# Designing a nanobody against a DUF1330 protein

The surface covered by our nanobody is rich in arginine. It lies on a DUF1330 domain-containing protein from Pseudomonadota and spans a helix, part of a strand and the neighbouring loops. All structures and binding outcomes here come from computational prediction rather than measurement.

Target sequence: MSKLAYLVVDARSSDPERMTEYRRLAQIAVEKHGGRYLVRGAPYETLEGTWQPQRLVVLEFPSMDAARGFYDSPEYLAAREARAGVSDFDMVLAEAY

Starting nanobody: QVQLVESGGGLVQAGGSLRLSCAVSGRTSGIDSLGWFRQAPGKEREFVAGIHVKSGRTYVADSAKGRFTISRDNAKNSVYLQMDSLKPEDTALYYCAAAYGDFSPTGQPAPWVDYWGQGTQVTVSS

In silico complex, binder last:
């Protein structure tokens, strides 16, 4: 079985209220490509260091290939267009241990 | 695509109780948080209480702790705010709110809301 994959995101936006269409479209893309939200803006605590995500999101996918497929998909590209001009994300994809 | 309809507002004497209801309809897939915000005249809209749909975890603002309780009825797709021991400073327009993911009041920046209701007026007289 393929190892799981995790997408970790600091979902920064200059206008969070305008991000509703992004969040709607992102949900559709995530579900279509076998992902699930593990953290979606929940409270967090920085235990060490200076990292202070504006909005922390963690996604799980069934494989690295599935996660790449999600990111490159027409559904997620539509979501990326919806956040164009109002977002500044940091996003990393990592394979599970 | 999500519609929120509040009801249950009204005039009540200080020390009284009131129960607000919010009917949730439309394309609710992905909505994880439901809750209540309020706006008094001349003030900014502020968080009152929220509930996470899947876990059932609730959050209540400090100004309302011990007095307000949020609950949800999955069968009716509704969220409720029970307001007890009401004070004149609770007078405000109360809005139902929904969000994709969390809009917990503990995060920074301020909680994100994706959909708002039209609001229901609560007035608490001396």
């Amino acid at each position: 079985m393929s190892k799981l994959a995790y997408l970790v995101v600091d979902a920064r936006s200059s206008d969070p209220e305008r991000m509703t269409e992004y969040r709607r479209l992102a949900q559709i893309a995530v579900e279509k490509h076998g992902g699930r939200y593990l953290v979606r803006g929940a409270p967090y605590e920085t235990l060490e260091g200076t990292w202070q995500p504006q909005r922390l999101v963690v996604l799980e996918f069934p494989s690295m290939d599935a996660a790449r497929g999600f990111y490159d998909s027409p559904e997620y590209l539509a979501a990326r267009e919806a956040r164009a001009g109002v977002s500044d994300f940091d996003m990393v994809l990592a394979e599970a241990y | 695509q999500v519609q929120l309809v509040e009801s249950g507002g009204g005039l009540v004497q200080a020390g009284g109780s009131l129960r607000l209801s919010c009917a949730v309809s439309g394309r609710t897939s992905g909505i994880d948080s439901l809750g209540w915000f309020r706006q008094a005249p001349g003030k900014e809209r502020e968080f009152v209480a929220g509930i996470h749909v899947k876990s059932g975890r609730t959050y209540v603002a400090d100004s309302a702790k011990g007095r307000f309780t949020i609950s949800r009825d999955n069968a009716k797709n509704s969220v409720y705010l029970q307001m007890d021991s009401l004070k004149p400073e609770d007078t405000a327009l109360y809005y139902c709110a929904a969000a994709y993911g969390d809009f917990s009041p503990t995060g920074q920046p301020a909680p994100w809301v994706d959909y708002w209701g039209q609001g229901t007026q609560v007035t608490v007289s001396s």

Numbering is sequential along each chain, with no antibody scheme applied.

The binder's third hypervariable loop, CDR3, makes most of the starting contacts. Its Tyr100 rests against the target's Arg23, Arg24 and Arg40, while its Asp102 pairs backbone to backbone with Arg40. Binder Trp112 lies against a patch including target Gln54 and Arg55, and binder Asp114 and Tyr115 meet the helix at Thr20. Each round modifies the best design so far and is compared with it.

## Round 1: Gly30 to His, Asp114 to Ser

The calculation strongly disfavors this pair. Gly30, in CDR1, offers a backbone hydrogen bond to the target's Arg40, while Asp114 hydrogen-bonds to Thr20 and forms a salt bridge with Arg23. The variant has no reliable docked position. Serine lacks the charge for that bridge, and histidine may restrict a backbone that glycine leaves flexible, but the two effects cannot be separated.

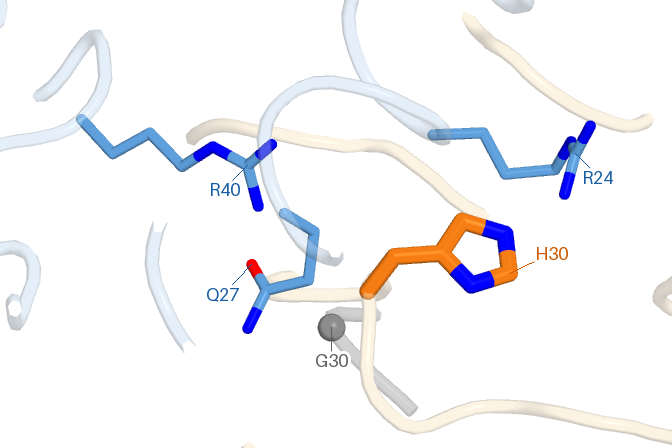
Gly30 to His, overlaid on the earlier pose near target Arg24, Gln27 and Arg40, with the old side chain gray, the new one orange and target residues blue. Only one of the repeated predictions is pictured each time, with dashes for its possible hydrogen bonds; the text follows the consensus of the predictions, so the two can differ.

## Round 2: Gln108 to Asn

This substitution is favored by the calculation and is carried forward. Gln108, in CDR3, only grazes the target's Pro53 and Gln54, and the shorter asparagine makes no lasting contact. The contacts do not explain the gain.

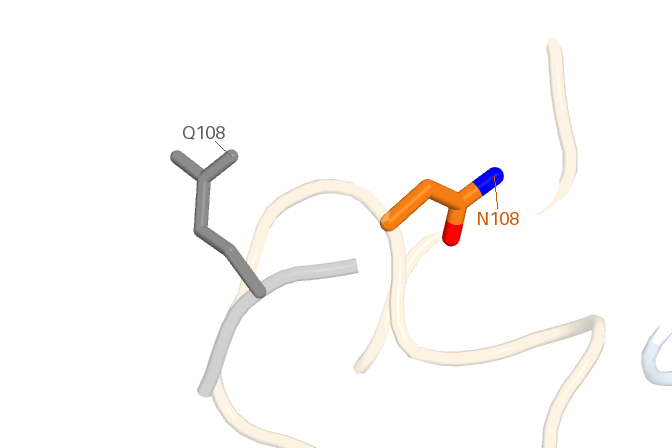
Gln108 to Asn, with the old binder overlaid on the new pose and no target residue near enough to draw.

## Round 3: Gly101 to Asp, Ser104 to Asn

Together these CDR3 substitutions are disfavored. Gly101 hardly reaches the target's Arg40 and Arg55, whereas aspartate forms salt bridges with both. Position 104 moves from brushing target Gly41 to resting on Pro43.

The pose shifts, however. Binder Tyr100 trades its backbone hydrogen bond to Arg55 for one to Arg40, and Trp112 leaves Arg55. The rearrangement may cost more than the new charge pairs return.

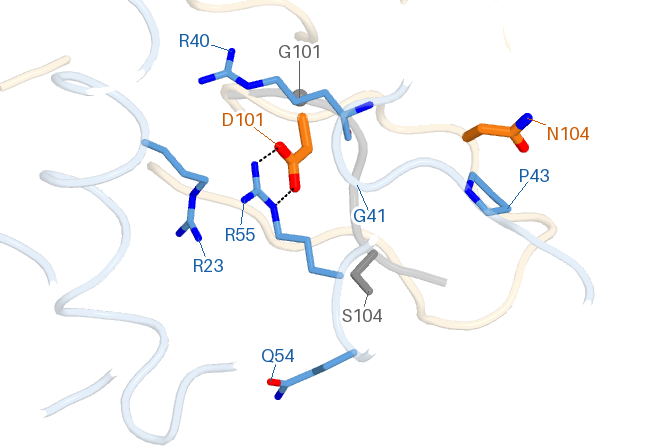
Gly101 to Asp and Ser104 to Asn, with target Arg40, Gly41, Pro43 and Arg55.

## Round 4: Asp102 to Leu

The calculation disfavors leucine here. It preserves the backbone pairing with target Arg40 and the contact with Ala42, but the backbone hydrogen bond to Arg55 disappears. Aspartate has no salt bridge to lose, though its negative charge may suit this positive neighbourhood better than a hydrocarbon does.

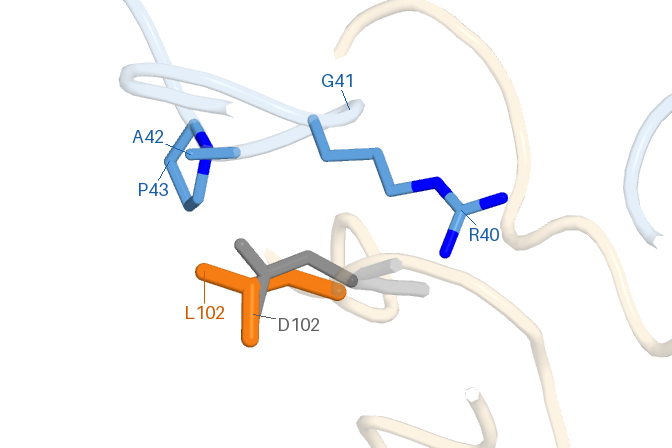
Asp102 to Leu beside target Arg40, Gly41, Ala42 and Pro43.

## Round 5: Asp114 to Trp

This change is heavily disfavored, and the binder can no longer be placed with confidence. A bulky, uncharged indole replaces the small carboxylate that links the target's Thr20 and Arg23. Since it is the only substitution, position 114 evidently matters, whether through charge, size or both.

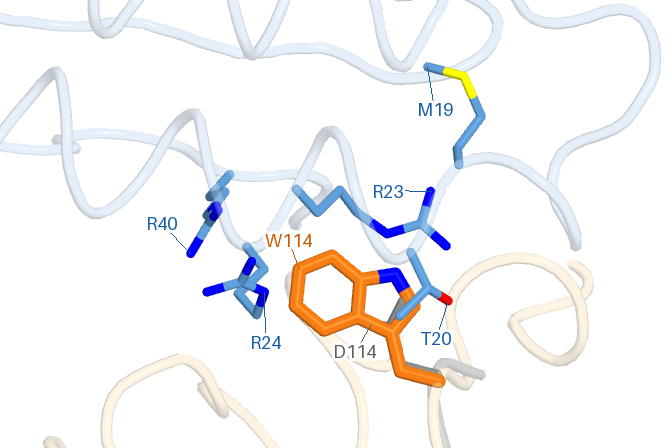
Asp114 to Trp, overlaid on the earlier pose near target Thr20, Arg23 and Arg24.

## Round 6: Gly101 to Tyr

Tyrosine is disfavored by a wide margin. Where glycine makes only glancing contact, the ring presses against target Arg23, Arg40, Gly41, Arg55 and Val57. As in round 3, the pose moves and binder Tyr100 loses its backbone hydrogen bond to Arg55. The added side chain probably pushes the loop out of place, so more contact need not mean a better fit.

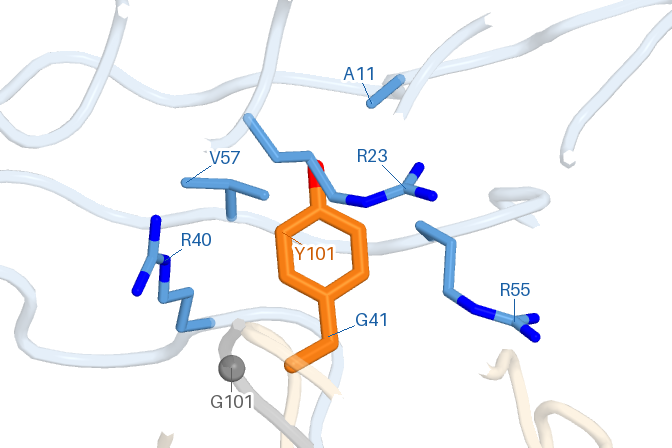
Gly101 to Tyr among target Arg23, Arg40, Gly41, Arg55 and Val57.

## Round 7: Tyr100 to Asp, Trp112 to Gln

The calculation comes out strongly against this pair. In the best design so far, Tyr100 lies on the target's Arg23 and Arg24, and Trp112 on Pro16, Gln54 and Arg55. With both rings gone, no dependable pose emerges. Aromatic faces pack well against arginine and proline, and smaller polar groups probably cannot replace that surface, although each ring's share is unknown.

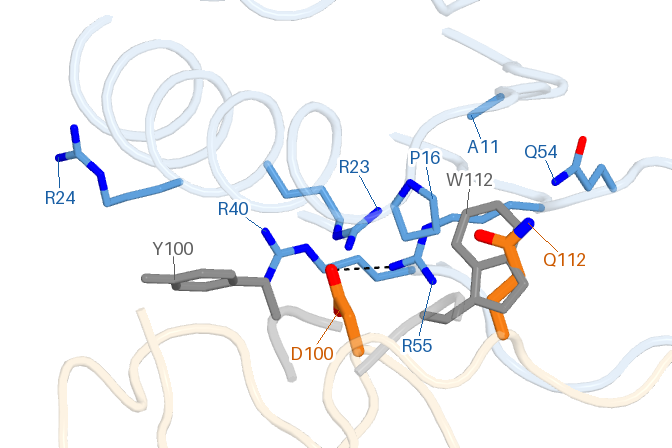
Tyr100 to Asp and Trp112 to Gln, with target Pro16, Arg23, Arg24, Gln54 and Arg55.

## Round 8: Gly101 to Asp

On its own, this substitution is also disfavored. Aspartate again bridges to target Arg40 and Arg55, the pose again shifts, and the backbone hydrogen bond from binder Tyr100 switches from Arg55 to Arg40. Aspartate alone therefore reproduces much of round 3. Even a complementary charge seems not to compensate for adding a side chain here.

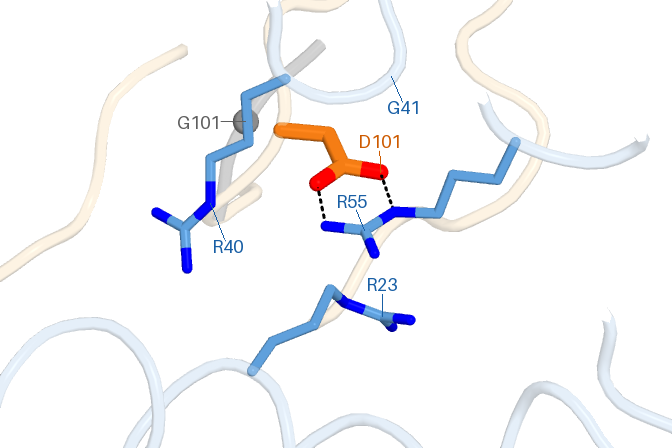
Gly101 to Asp near target Arg23, Arg40, Gly41 and Arg55.

## Round 9: Pro105 to Ile

Isoleucine at this CDR3 position is disfavored. Proline sits against the target's Pro43, but isoleucine scarcely touches it, and binder Thr106 takes up the contact. Proline's ring constrains the backbone, so it may help shape the loop as well as supplying a nonpolar surface.

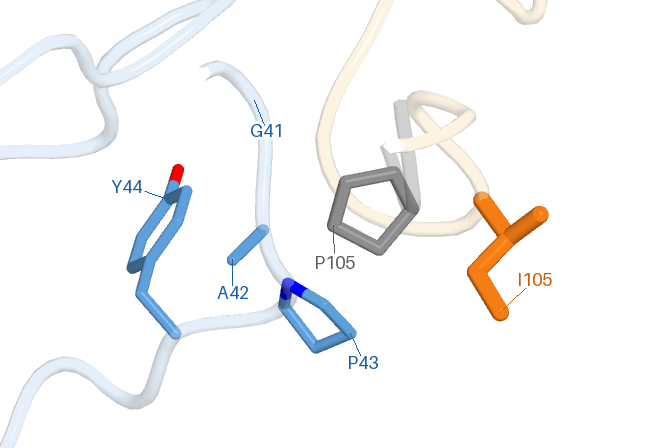
Pro105 to Ile beside target Ala42, Pro43 and Tyr44.

## Round 10: Ser29 to Leu, Val53 to Thr, Phe103 to Leu

The calculation favors this set, and all three substitutions pass into the best design so far. In CDR1, Ser29 has no persistent contact, while leucine reaches Gln27 on the target helix. Position 53, in CDR2, stays clear of the target, and position 103 gives up a faint touch on Gly41. Leucine packing along the glutamine side chain is a plausible source of the gain, but no substitution is tested alone.

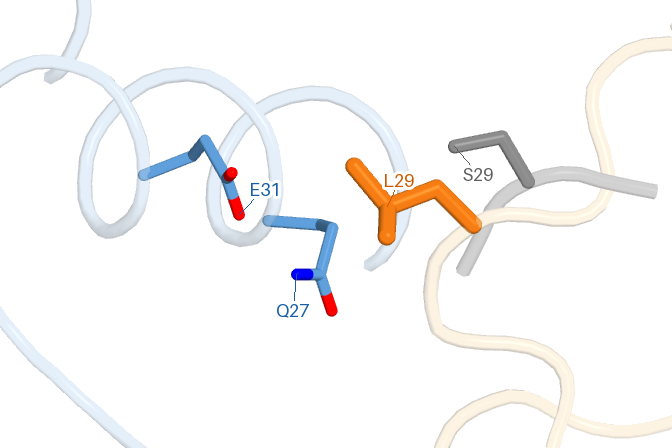
Ser29 to Leu near target Gln27 and Glu31.

## Round 11: Pro105 to Trp, Trp112 to Asn, Asp114 to Thr

This combination is sharply disfavored and yields no trustworthy pose. Pro105 by now only skims the target's Pro43, but Trp112 covers Pro16, Gln54 and Arg55, and Asp114 holds Thr20 and Arg23. Asparagine offers far less surface, and threonine cannot make a salt bridge. Any of the three changes could contribute.

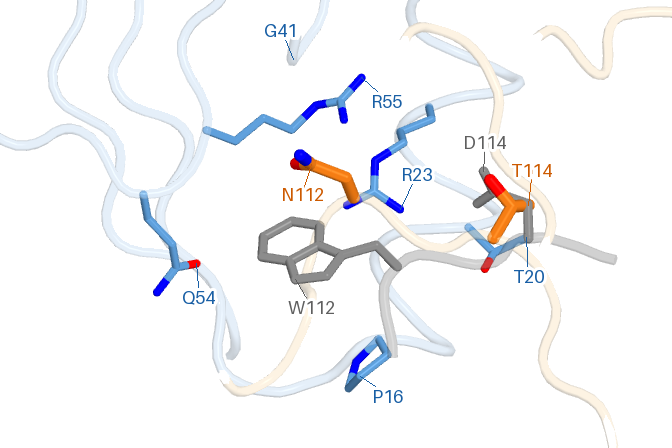
Trp112 to Asn and Asp114 to Thr, with target Pro16, Thr20, Arg23, Gln54 and Arg55.

## Round 12: Tyr100 to Ile, Tyr115 to Ile

Replacing both tyrosines is strongly disfavored. Ile100 retains the contact with target Arg23 and the backbone hydrogen bond to Arg55, but misses Arg24. Ile115 loses tyrosine's contact with Thr20.

The pose shifts, separating binder Leu29 from Gln27 and breaking both the packing of binder Pro111 on Pro16 and its backbone hydrogen bond with Glu17. Hydrophobicity alone seems insufficient, perhaps because isoleucine lacks a ring's reach and flat face.

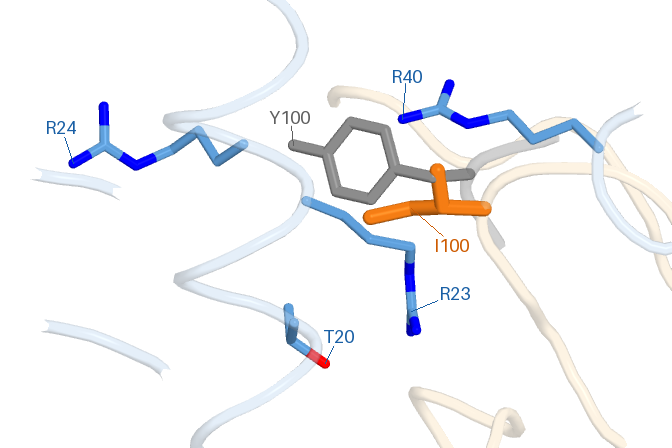
Tyr100 to Ile beside target Thr20, Arg23, Arg24 and Arg40.

## Round 13: Leu29 to Ile, Asp102 to Tyr, Asp114 to Glu

The calculation disfavors these three by a large margin. Ile29 loses leucine's contact with target Gln27. Tyr102 keeps both backbone hydrogen bonds and adds contact with Pro43. Glu114 preserves the salt bridge to Arg23 but loses Thr20.

In the shifted pose, binder Tyr100 also comes away from Arg23 and Arg24. Position 114 may need aspartate's length as well as its charge, though the other substitutions prevent a firm conclusion.

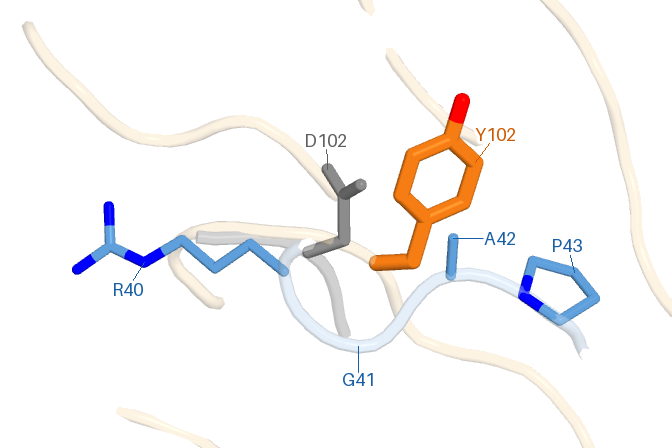
Asp102 to Tyr beside target Arg40, Gly41, Ala42 and Pro43.

## Round 14: Ala99 to Leu, Ser104 to Asn

This CDR3 pair is favored by the calculation, and both substitutions are kept. Position 99 has no stable target contact before or after. Ser104 lightly touches the target's Gly41 and Pro43, while asparagine settles against Pro43. That closer fit may help, or leucine may support the loop internally.

Binder Asp102 loses its backbone hydrogen bond to Arg55 despite the gain, suggesting that this bond alone does not explain round 4.

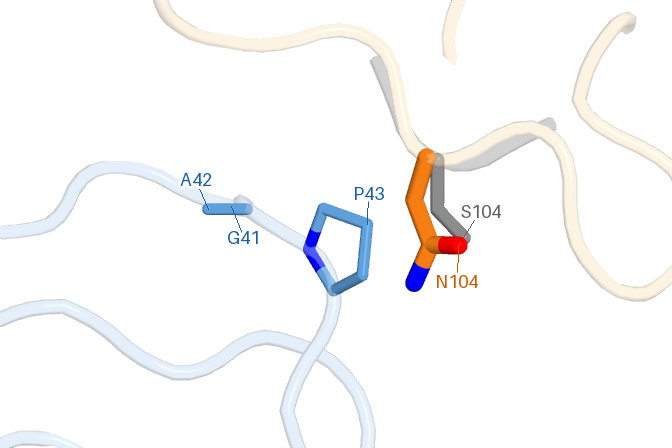
Ser104 to Asn beside target Gly41, Ala42 and Pro43.

## Round 15: Gly101 to Asp, Asn104 to Glu

Adding these two acids is heavily disfavored, leaving the binder's position uncertain. Aspartate replaces the glycine next to target Arg40 and Arg55, a change already disfavored alone. Glutamate replaces the neutral amide resting on Pro43, which offers no charge to pair with. Its separate effect is unknown.

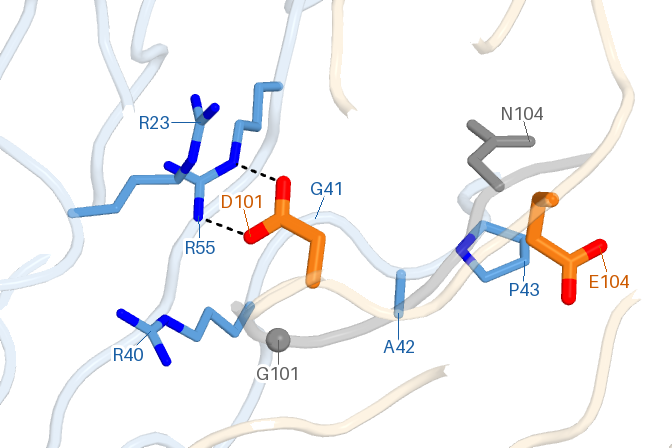
Gly101 to Asp and Asn104 to Glu, with target Arg40, Pro43 and Arg55.

## Round 16: Tyr100 to Gln, Gly101 to Trp

The calculation again disfavors the variant strongly. Gln100 still lies against target Arg23 and Arg24 and adds a hydrogen bond to the backbone of Thr20, but its own backbone bonds to Arg40 instead of Arg55. Trp101 contacts Arg23, Arg40 and Arg55, and binder Asp32 gains a salt bridge with Arg40. Crowding at 101 would fit the earlier rounds, though losing the tyrosine may also matter.

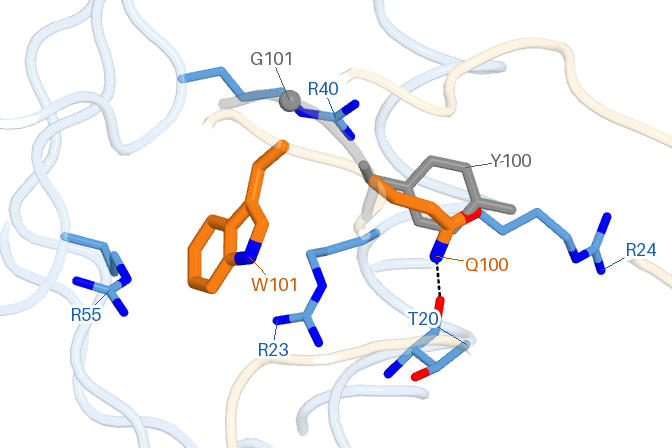
Tyr100 to Gln and Gly101 to Trp among target Thr20, Arg23, Arg24, Arg40 and Arg55.

## Round 17: Asn104 to Tyr

This single substitution is strongly disfavored. Asparagine contacts only the target's Pro43, whereas tyrosine spreads over Ala42, Pro43 and Tyr44. No lost contact accounts for the result, though the ring may be too bulky for this part of the loop.

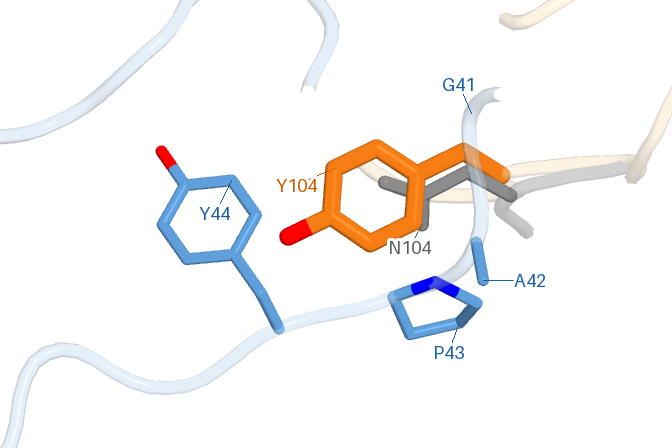
Asn104 to Tyr beside target Ala42, Pro43 and Tyr44.

## The resulting design

The best design overall comes from round 14. It carries Ser29 to Leu, Val53 to Thr, Ala99 to Leu, Phe103 to Leu, Ser104 to Asn and Gln108 to Asn. The calculation greatly favors it over the start and is confident in its interface.

Final nanobody: QVQLVESGGGLVQAGGSLRLSCAVSGRTLGIDSLGWFRQAPGKEREFVAGIHTKSGRTYVADSAKGRFTISRDNAKNSVYLQMDSLKPEDTALYYCAALYGDLNPTGNPAPWVDYWGQGTQVTVSS

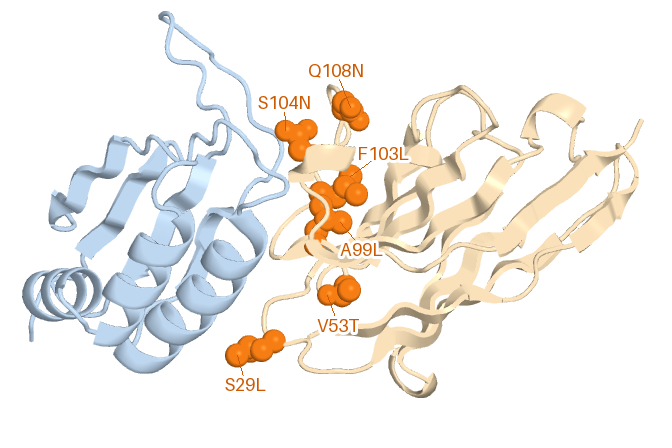
The final complex, with the target pale blue, the binder pale orange and side chains that differ from the start as orange spheres.

## What this target wants from a binder

The predictions favor an interface carried by CDR3. Binder Asp114 supplies a short acid that reaches both Thr20 and Arg23 on the target. Aromatic rings appear to suit binder positions 100, against Arg23 and Arg24, 112, against Pro16, Gln54 and Arg55, and 115, against Thr20, although these are only replaced in combinations. Backbone hydrogen bonds join binder Tyr100 to Arg55, Asp102 to Arg40 and Pro111 to Glu17.

Around this core, the predictions favor keeping glycine at 101, aspartate at 102 and proline at 105. A modest polar side chain at 104, beside target Pro43, and leucine at 29, against target Gln27, both belong to favored sets.

They argue against adding a side chain at 101, placing a large ring at 104, or giving up the aspartate and aromatic anchors. On this arginine-rich surface, extra salt bridges or packing do not improve the prediction when they displace the loop.